The starting design is a nanobody (VHH) that sits against a four helix bundle protein from Bacteroidales, reaching its helices and adjoining loops mainly through the long CDR3 loop. All structures and outcomes here are computed predictions, so experiments might show something different.

Target sequence: MENQNRPVSFFRFEDLRVYHKSLDYFNWIIEQVKGDNPYEQKLILEPLANAAIKISVNIAEGSSRHKLQFVNFLKDAKTAVRECVVLSSMAFKAGAFTEQQYEQSKETLVEMTKMLGAMIVSLQRSTNREEADIDPKQDFNNVGEVDFEY

Starting nanobody: QVQLVESGGGLVQPGGSLRLSCAASGRHFSDYIMNWVRQPPGKGLEWVSGIYGDGDDTVYADSVEGRFTIIRDNDKKMVYLQMTSLKTEDTAVYYCAKDMLPPPFYIDSYPSEGQGTQVTVSS

Predicted structure:
Amino acid sequence: MENQNRPVSFFRFEDLRVYHKSLDYFNWIIEQVKGDNPYEQKLILEPLANAAIKISVNIAEGSSRHKLQFVNFLKDAKTAVRECVVLSSMAFKAGAFTEQQYEQSKETLVEMTKMLGAMIVSLQRSTNREEADIDPKQDFNNVGEVDFEY
Amino acid sequence: QVQLVESGGGLVQPGGSLRLSCAASGRHFSDYIMNWVRQPPGKGLEWVSGIYGDGDDTVYADSVEGRFTIIRDNDKKMVYLQMTSLKTEDTAVYYCAKDMLPPPFYIDSYPSEGQGTQVTVSS
């Protein structure tokens, strides 16, 4: 591992590998949107780009929350990843993506799915034993106790 | 914004022992993985050890495994690093850090928010 004398970012989520991966995915989509057909771009590639934004935003917001909320936001990020898989498939069937673009999109989305899943497993492993039995869907938020990274 | 205060450093001879302390502030201390990182003279930060929220799961860098023990006290919001069999290469400023995820999820950036505590291992 390369030695780095770098302080953490003010916004801790900016140091997450999956966050950078999600930004790279969005930028890759934007490079595809420069095609000649505005109708394809509006109906297919713009919704794909909007779904990709949700991946990044959910990672960022979850990182600022306590652990149980973080897990829920990461699950929402995974939902957004699946939305991108569907939209990439539609782009391919509609001729807006070549086979190579479709395969590149899927490869990146699979990688992000694995990264987000591993993060969820890690967070659940580090849950306090008293909190391990808490149903994540019980909306166990304590807004006044959230530890934010600004 | 979160304050971490390291203490317990000093000068020791090779083979000696030392115990570092880290006092943390903030809510939900047990949600965090607590870490020790160190900065040897003229070098970048190096991760040393981490401990998960319940205190049962610990991880160590290869260079310190078997010699260092990380311990946490969630009631007092304290983390300790018990160092034994110290070597001259353990000389460094030691910092504690908190994260919700272990280091592989982050790009190469380790927290160094406190002033740290100097450990010098020398004859």

Numbering runs sequentially along each chain, with no antibody scheme. Binder L101 and F105 rest on a largely hydrophobic patch around target M119, while binder residues 104 to 107 use their backbone to hydrogen-bond with target D15 and R17. Binder D57, D99 and D108 form salt bridges with target R125, R12 and R17, respectively. Each variant makes swaps in the baseline, the best nanobody so far.

What does D99→E do?

Prediction: The variant ties with the baseline in silico and is set aside. Both acids form the salt bridge with target R12, which appears to tolerate the longer side chain.

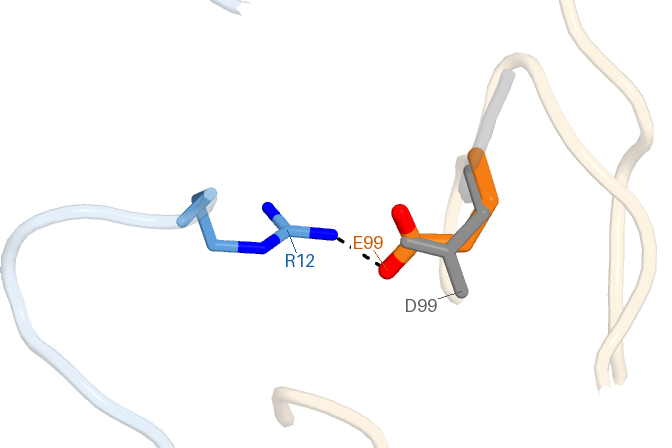
D99→E beside target R12, with the old side chain gray, the new one orange and the target residue blue. Only one of the repeated predictions is pictured each time, with dashes for its possible hydrogen bonds; the discussion ignores those that don't recur across predictions.

How does M100→R + L101→F fare?

Prediction: The pair outperforms in silico and becomes the baseline. Where methionine lay against target H66, arginine hydrogen-bonds to the backbone of target S63 and R65 and leans on target F70. Phenylalanine keeps leucine's contacts with target F70, M119 and L123 and also reaches target L16. Arginine's donor groups suit exposed backbone carbonyls, and the ring may fill the hydrophobic patch better, but neither swap can be credited alone.

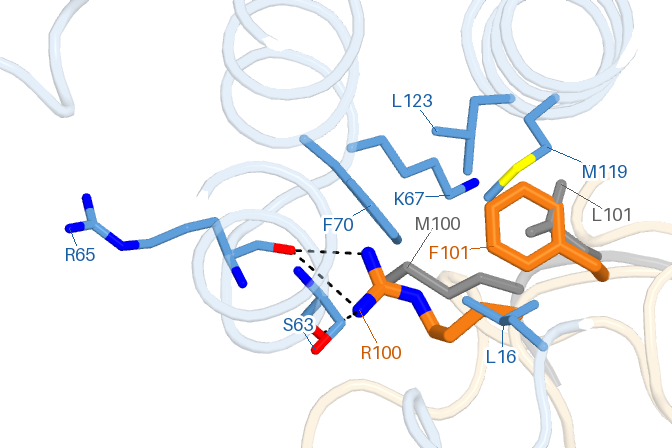
M100→R + L101→F among target L16, S63, R65, F70, M119 and L123.

What comes of I107→T?

Prediction: Computed performance is about level, and the baseline stays. The backbone hydrogen bond with target D15 persists, as does packing against target R17 and H20. Threonine trades packing on target D15 for another hydrogen bond to its backbone, perhaps an even exchange.

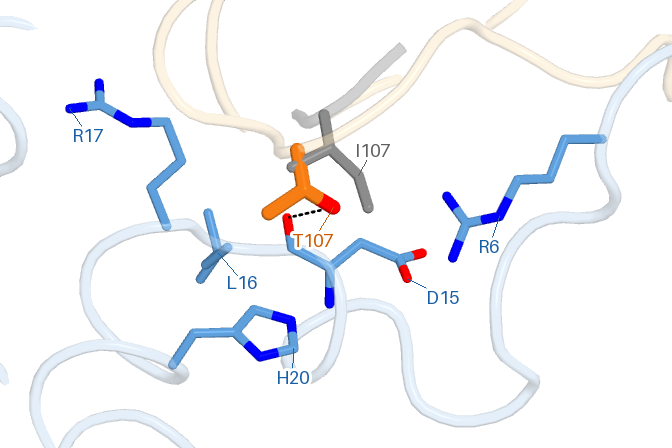
I107→T near target D15, R17 and H20.

What about I33→V + D57→S + I107→T + S112→Q?

Prediction: This variant outperforms the baseline in silico, and all four swaps carry forward. Threonine's hydroxyl suits its polar surroundings, and the residue now hydrogen-bonds to target R6 as well as D15. Serine gives up the salt bridge with target R125, valine only grazes target S126, and binder position 112 has no lasting contact either way. Elsewhere, binder D31 gains a salt bridge with target K67. Since I107→T alone changes little, the gain probably involves the other swaps.

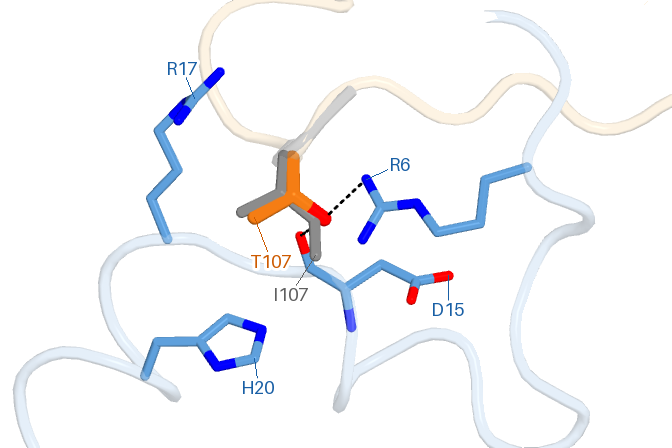
I107→T with target R6, D15, R17 and H20.

How does P103→L compare?

Prediction: Leucine outperforms proline in silico and joins the baseline. Proline had no stable contact, and leucine merely brushes target R12, so direct contacts explain little. Removing proline's backbone constraint may let the loop settle differently, as binder R100 gains packing against target F140, and binder T107 against target H20.

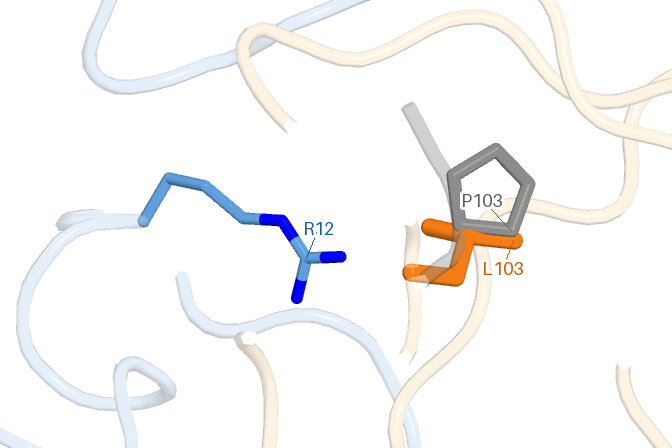
P103→L beside target R12.

What follows from S109→T?

Prediction: The variant matches the baseline in silico, so serine stays. Threonine keeps the hydrogen bonds with target R12 and adds packing against target V8, but loses those with target N5 and D15. The extra methyl group may repay roughly what it disrupts.

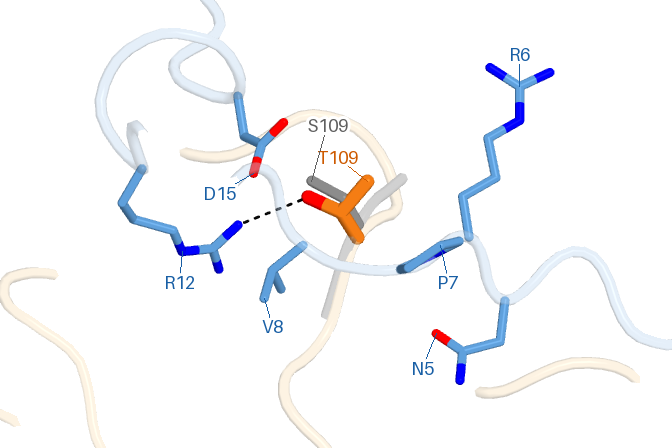
S109→T among target N5, R6, V8, R12 and D15.

Where does Y52→M + G53→V + S57→H + Y106→N lead?

Prediction: It underperforms badly in silico and is dropped. In the baseline, binder residues 52, 53 and 57 lie by target R125, and binder Y106 nestles against target R12, D15 and L16. The variant cannot be placed reliably on the target, so its contacts are unknown. Losing the tyrosine rings is a plausible cause, though the swaps cannot be separated.

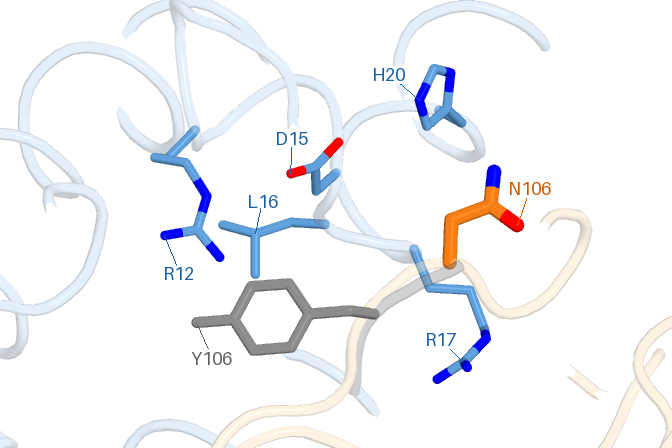
Y106→N with target R12, D15, L16 and R17.

What is the effect of S30→N + S57→D + Y106→M + Y110→N?

Prediction: In silico, the variant underperforms by a wide margin, and the baseline stands. No dependable binding arrangement emerges. The swaps remove the ring at binder position 106 and alter residues next to target T127, R125 and N5. Flexible methionine may be a poor substitute for a flat ring, but any of the four could contribute.

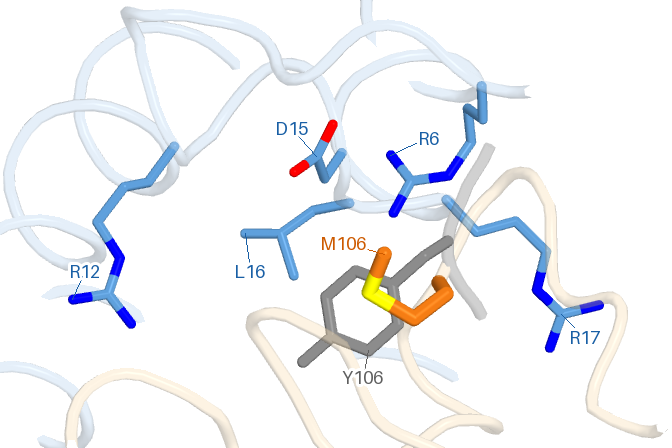
Y106→M with target R6, R12, D15, L16 and R17.

What happens with L103→K?

Prediction: Lysine greatly underperforms leucine in silico and is not kept. The light touch on target R12 disappears, the nanobody shifts, and binder D108 loses its backbone hydrogen bond with target R6. A positive charge may be unwelcome so near an arginine, even at a position with little direct contact.

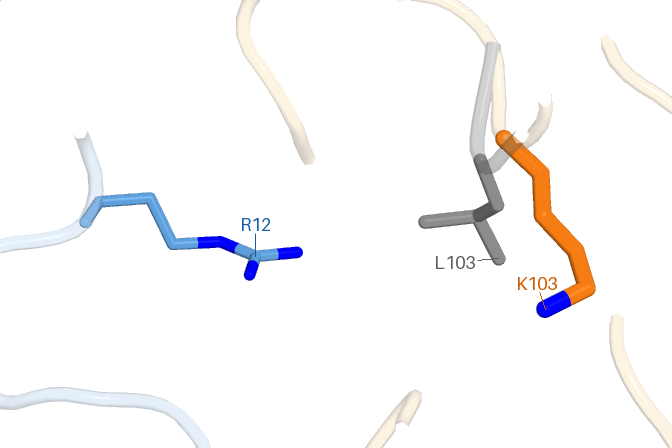
L103→K beside target R12.

How does Y32→H turn out?

Prediction: The computed result is essentially unchanged, and tyrosine stays. The smaller histidine leaves target F140 and V146 and just skims target K67, suggesting that tyrosine's packing here is dispensable.

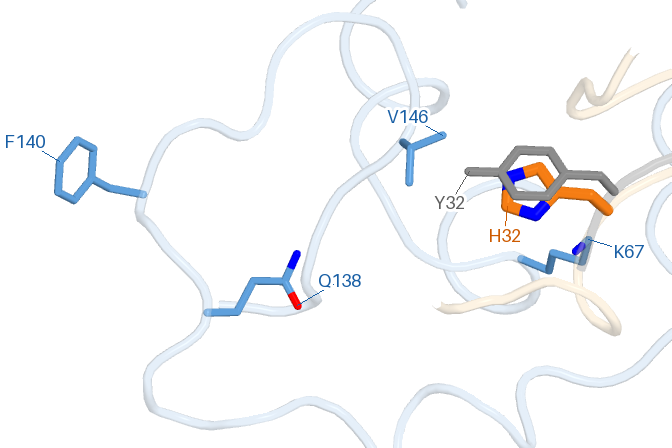
Y32→H near target K67, Q138, F140 and V146.

What does F101→V do?

Prediction: The variant underperforms sharply in silico, so phenylalanine remains. Its ring spans target L16, F70, M119, S122 and L123, whereas valine reaches only the last of these. Hydrophobic character alone seems insufficient without the bulk to cover the patch.

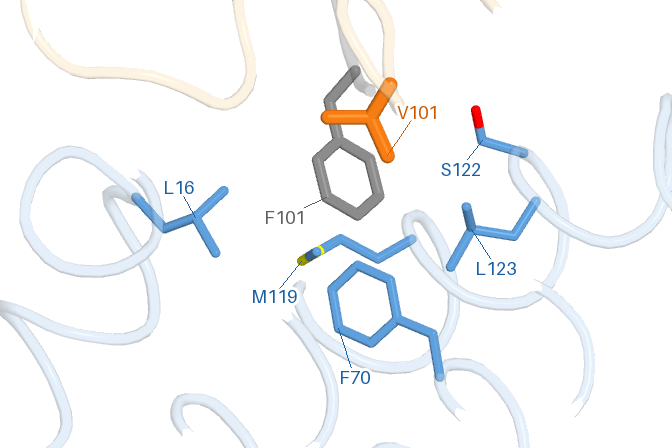
F101→V among target L16, F70, M119, S122 and L123.

How does Y52→F + L103→H + T107→R + S109→T fare?

Prediction: This combination heavily underperforms in silico and is discarded. Phenylalanine preserves tyrosine's packing against target S122 and R125, while histidine loses touch with target R12. Arginine keeps the backbone pairing with target D15 and gains a hydrogen bond to target H20, but loses the one to target R6. S109→T is tolerated alone, so suspicion falls more on positions 103 and 107, where histidine and arginine may fit poorly among the target's own arginines.

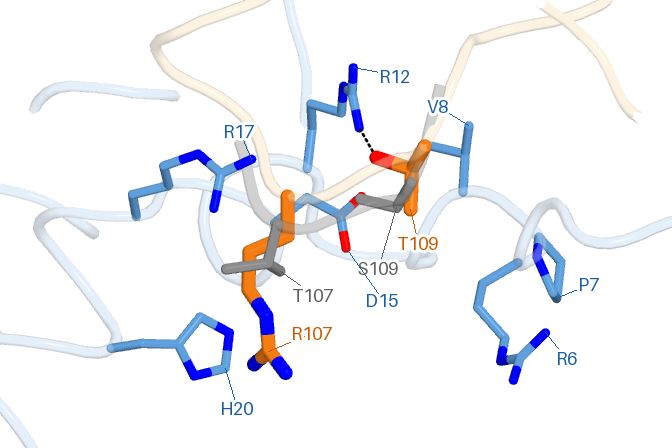
T107→R + S109→T near target R6, R12, D15, R17 and H20.

What comes of D99→T + R100→L?

Prediction: The baseline far outperforms this pair in silico and is retained. Threonine cannot form the salt bridge with target R12. Leucine lies against target K67 and F70, but its side chain has no donors for the backbone of target S63 and R65. Either polar loss, or both, could explain the drop.

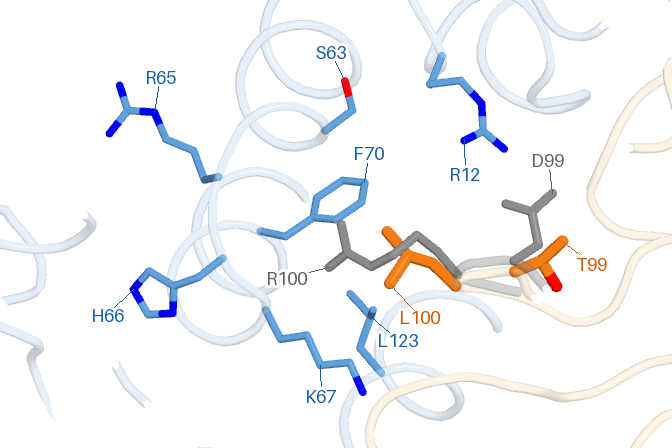
D99→T + R100→L with target R12, S63, R65, K67 and F70.

What about Y106→V?

Prediction: Valine underperforms severely in silico, and tyrosine stays. Packing against target R12, D15 and L16 and a backbone hydrogen bond to target R17 give way to glancing contacts, and the nanobody sits differently. This lone swap suggests that the ring helps seat the loop, which also fits the variants carrying asparagine or methionine here.

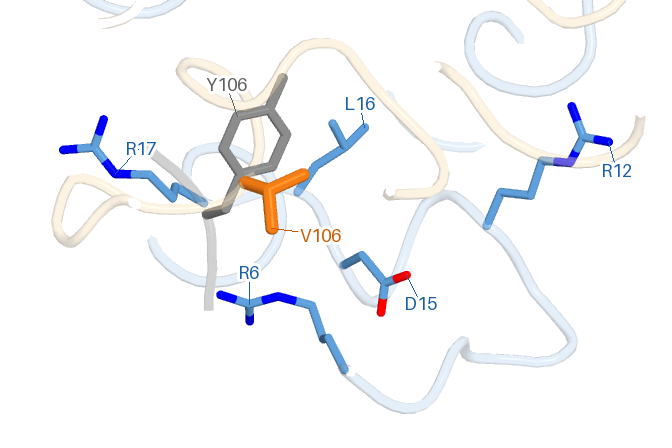
Y106→V among target R6, R12, D15, L16 and R17.

How does H28→T + Y52→F + F101→N + Q112→S compare?

Prediction: In silico it greatly underperforms, leaving the baseline in place. With no trustworthy placement, only the old contacts offer clues: binder H28 meets target Q138, binder Y52 meets target S122 and R125, and binder Q112 has no regular partner. Small, polar asparagine at position 101 is a likely liability on the hydrophobic patch, though it is not tested alone.

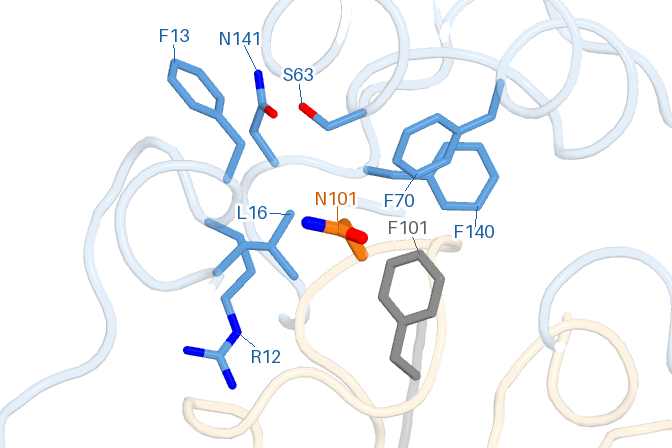
F101→N, with the variant overlaid on the baseline's pose, near target L16, F70 and F140.

What follows from S30→Y + F105→V + T107→V + Y110→W?

Prediction: The variant strongly underperforms in silico and is set aside. The valines keep their backbone pairing with target R17 and D15, yet binder position 105 loses its packing on target A118, M119 and S122, and position 107 its other hydrogen bonds. Tryptophan lacks the earlier backbone bond to target N5, the new tyrosine finds no steady partner, and the nanobody shifts. Backbone pairing apparently cannot hold the arrangement by itself.

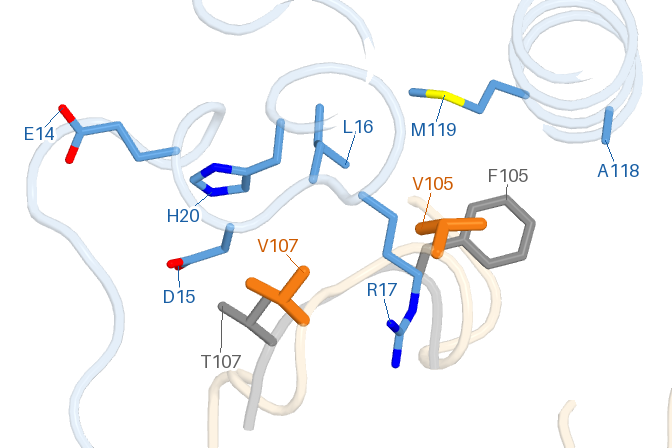
F105→V + T107→V with target D15, R17, H20, A118 and M119.

What happens with D31→I + K98→T + R100→N + Y106→T?

Prediction: These swaps underperform by a large margin in silico, and the baseline holds. The first two remove the charges that pair with target R129 and D147, while the others shorten the side chains reaching target S63 and L16. No credible complex is modelled, so the loss cannot be assigned to any one swap.

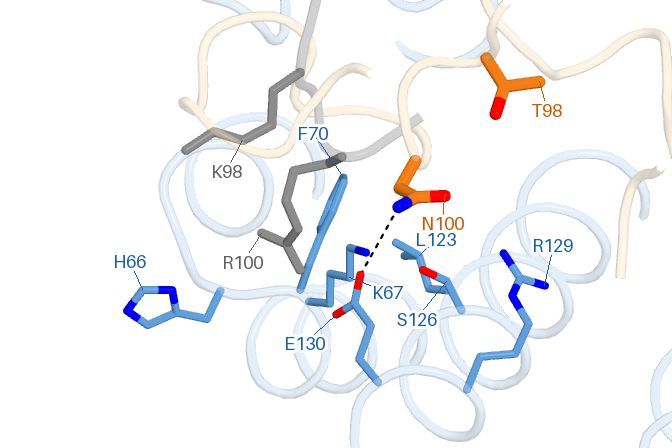
K98→T + R100→N near target H66, K67, F70 and L123.

The best design overall carries I33→V + D57→S + M100→R + L101→F + P103→L + I107→T + S112→Q. It far outperforms the starting nanobody in silico, and its interface is predicted with confidence.

Final nanobody: QVQLVESGGGLVQPGGSLRLSCAASGRHFSDYVMNWVRQPPGKGLEWVSGIYGDGDSTVYADSVEGRFTIIRDNDKKMVYLQMTSLKTEDTAVYYCAKDRFPLPFYTDSYPQEGQGTQVTVSS

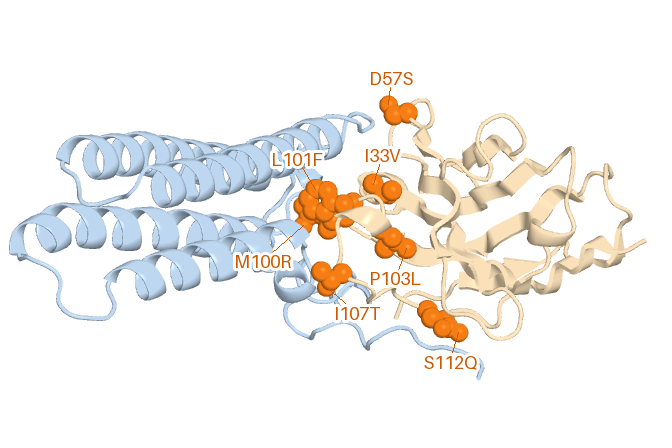
The whole final complex, with the target pale blue, the binder pale orange and side chains that differ from the start as orange spheres.

Against this target, the predictions favor a binder anchored by aromatic side chains in CDR3: F101 across target L16, F70, M119 and L123, F105 against target A118, M119 and S122, and Y106 beside target R12, D15 and L16. Single swaps support the roles of binder F101 and Y106, while the case for F105 rests on its contacts and a combined variant.

Around those rings, the favored binder has an acid at 99 for target R12, arginine at 100 for the backbone of target S63 and R65, and leucine at 103. Small hydroxyl-bearing residues at 107 and 109 suit the polar surface around target D15. Binder positions 32, 99, 107 and 109 each tolerate a modest swap. The predictions argue against shrinking the aromatic anchors, placing lysine at 103, or removing the charges at 99 and 100 together.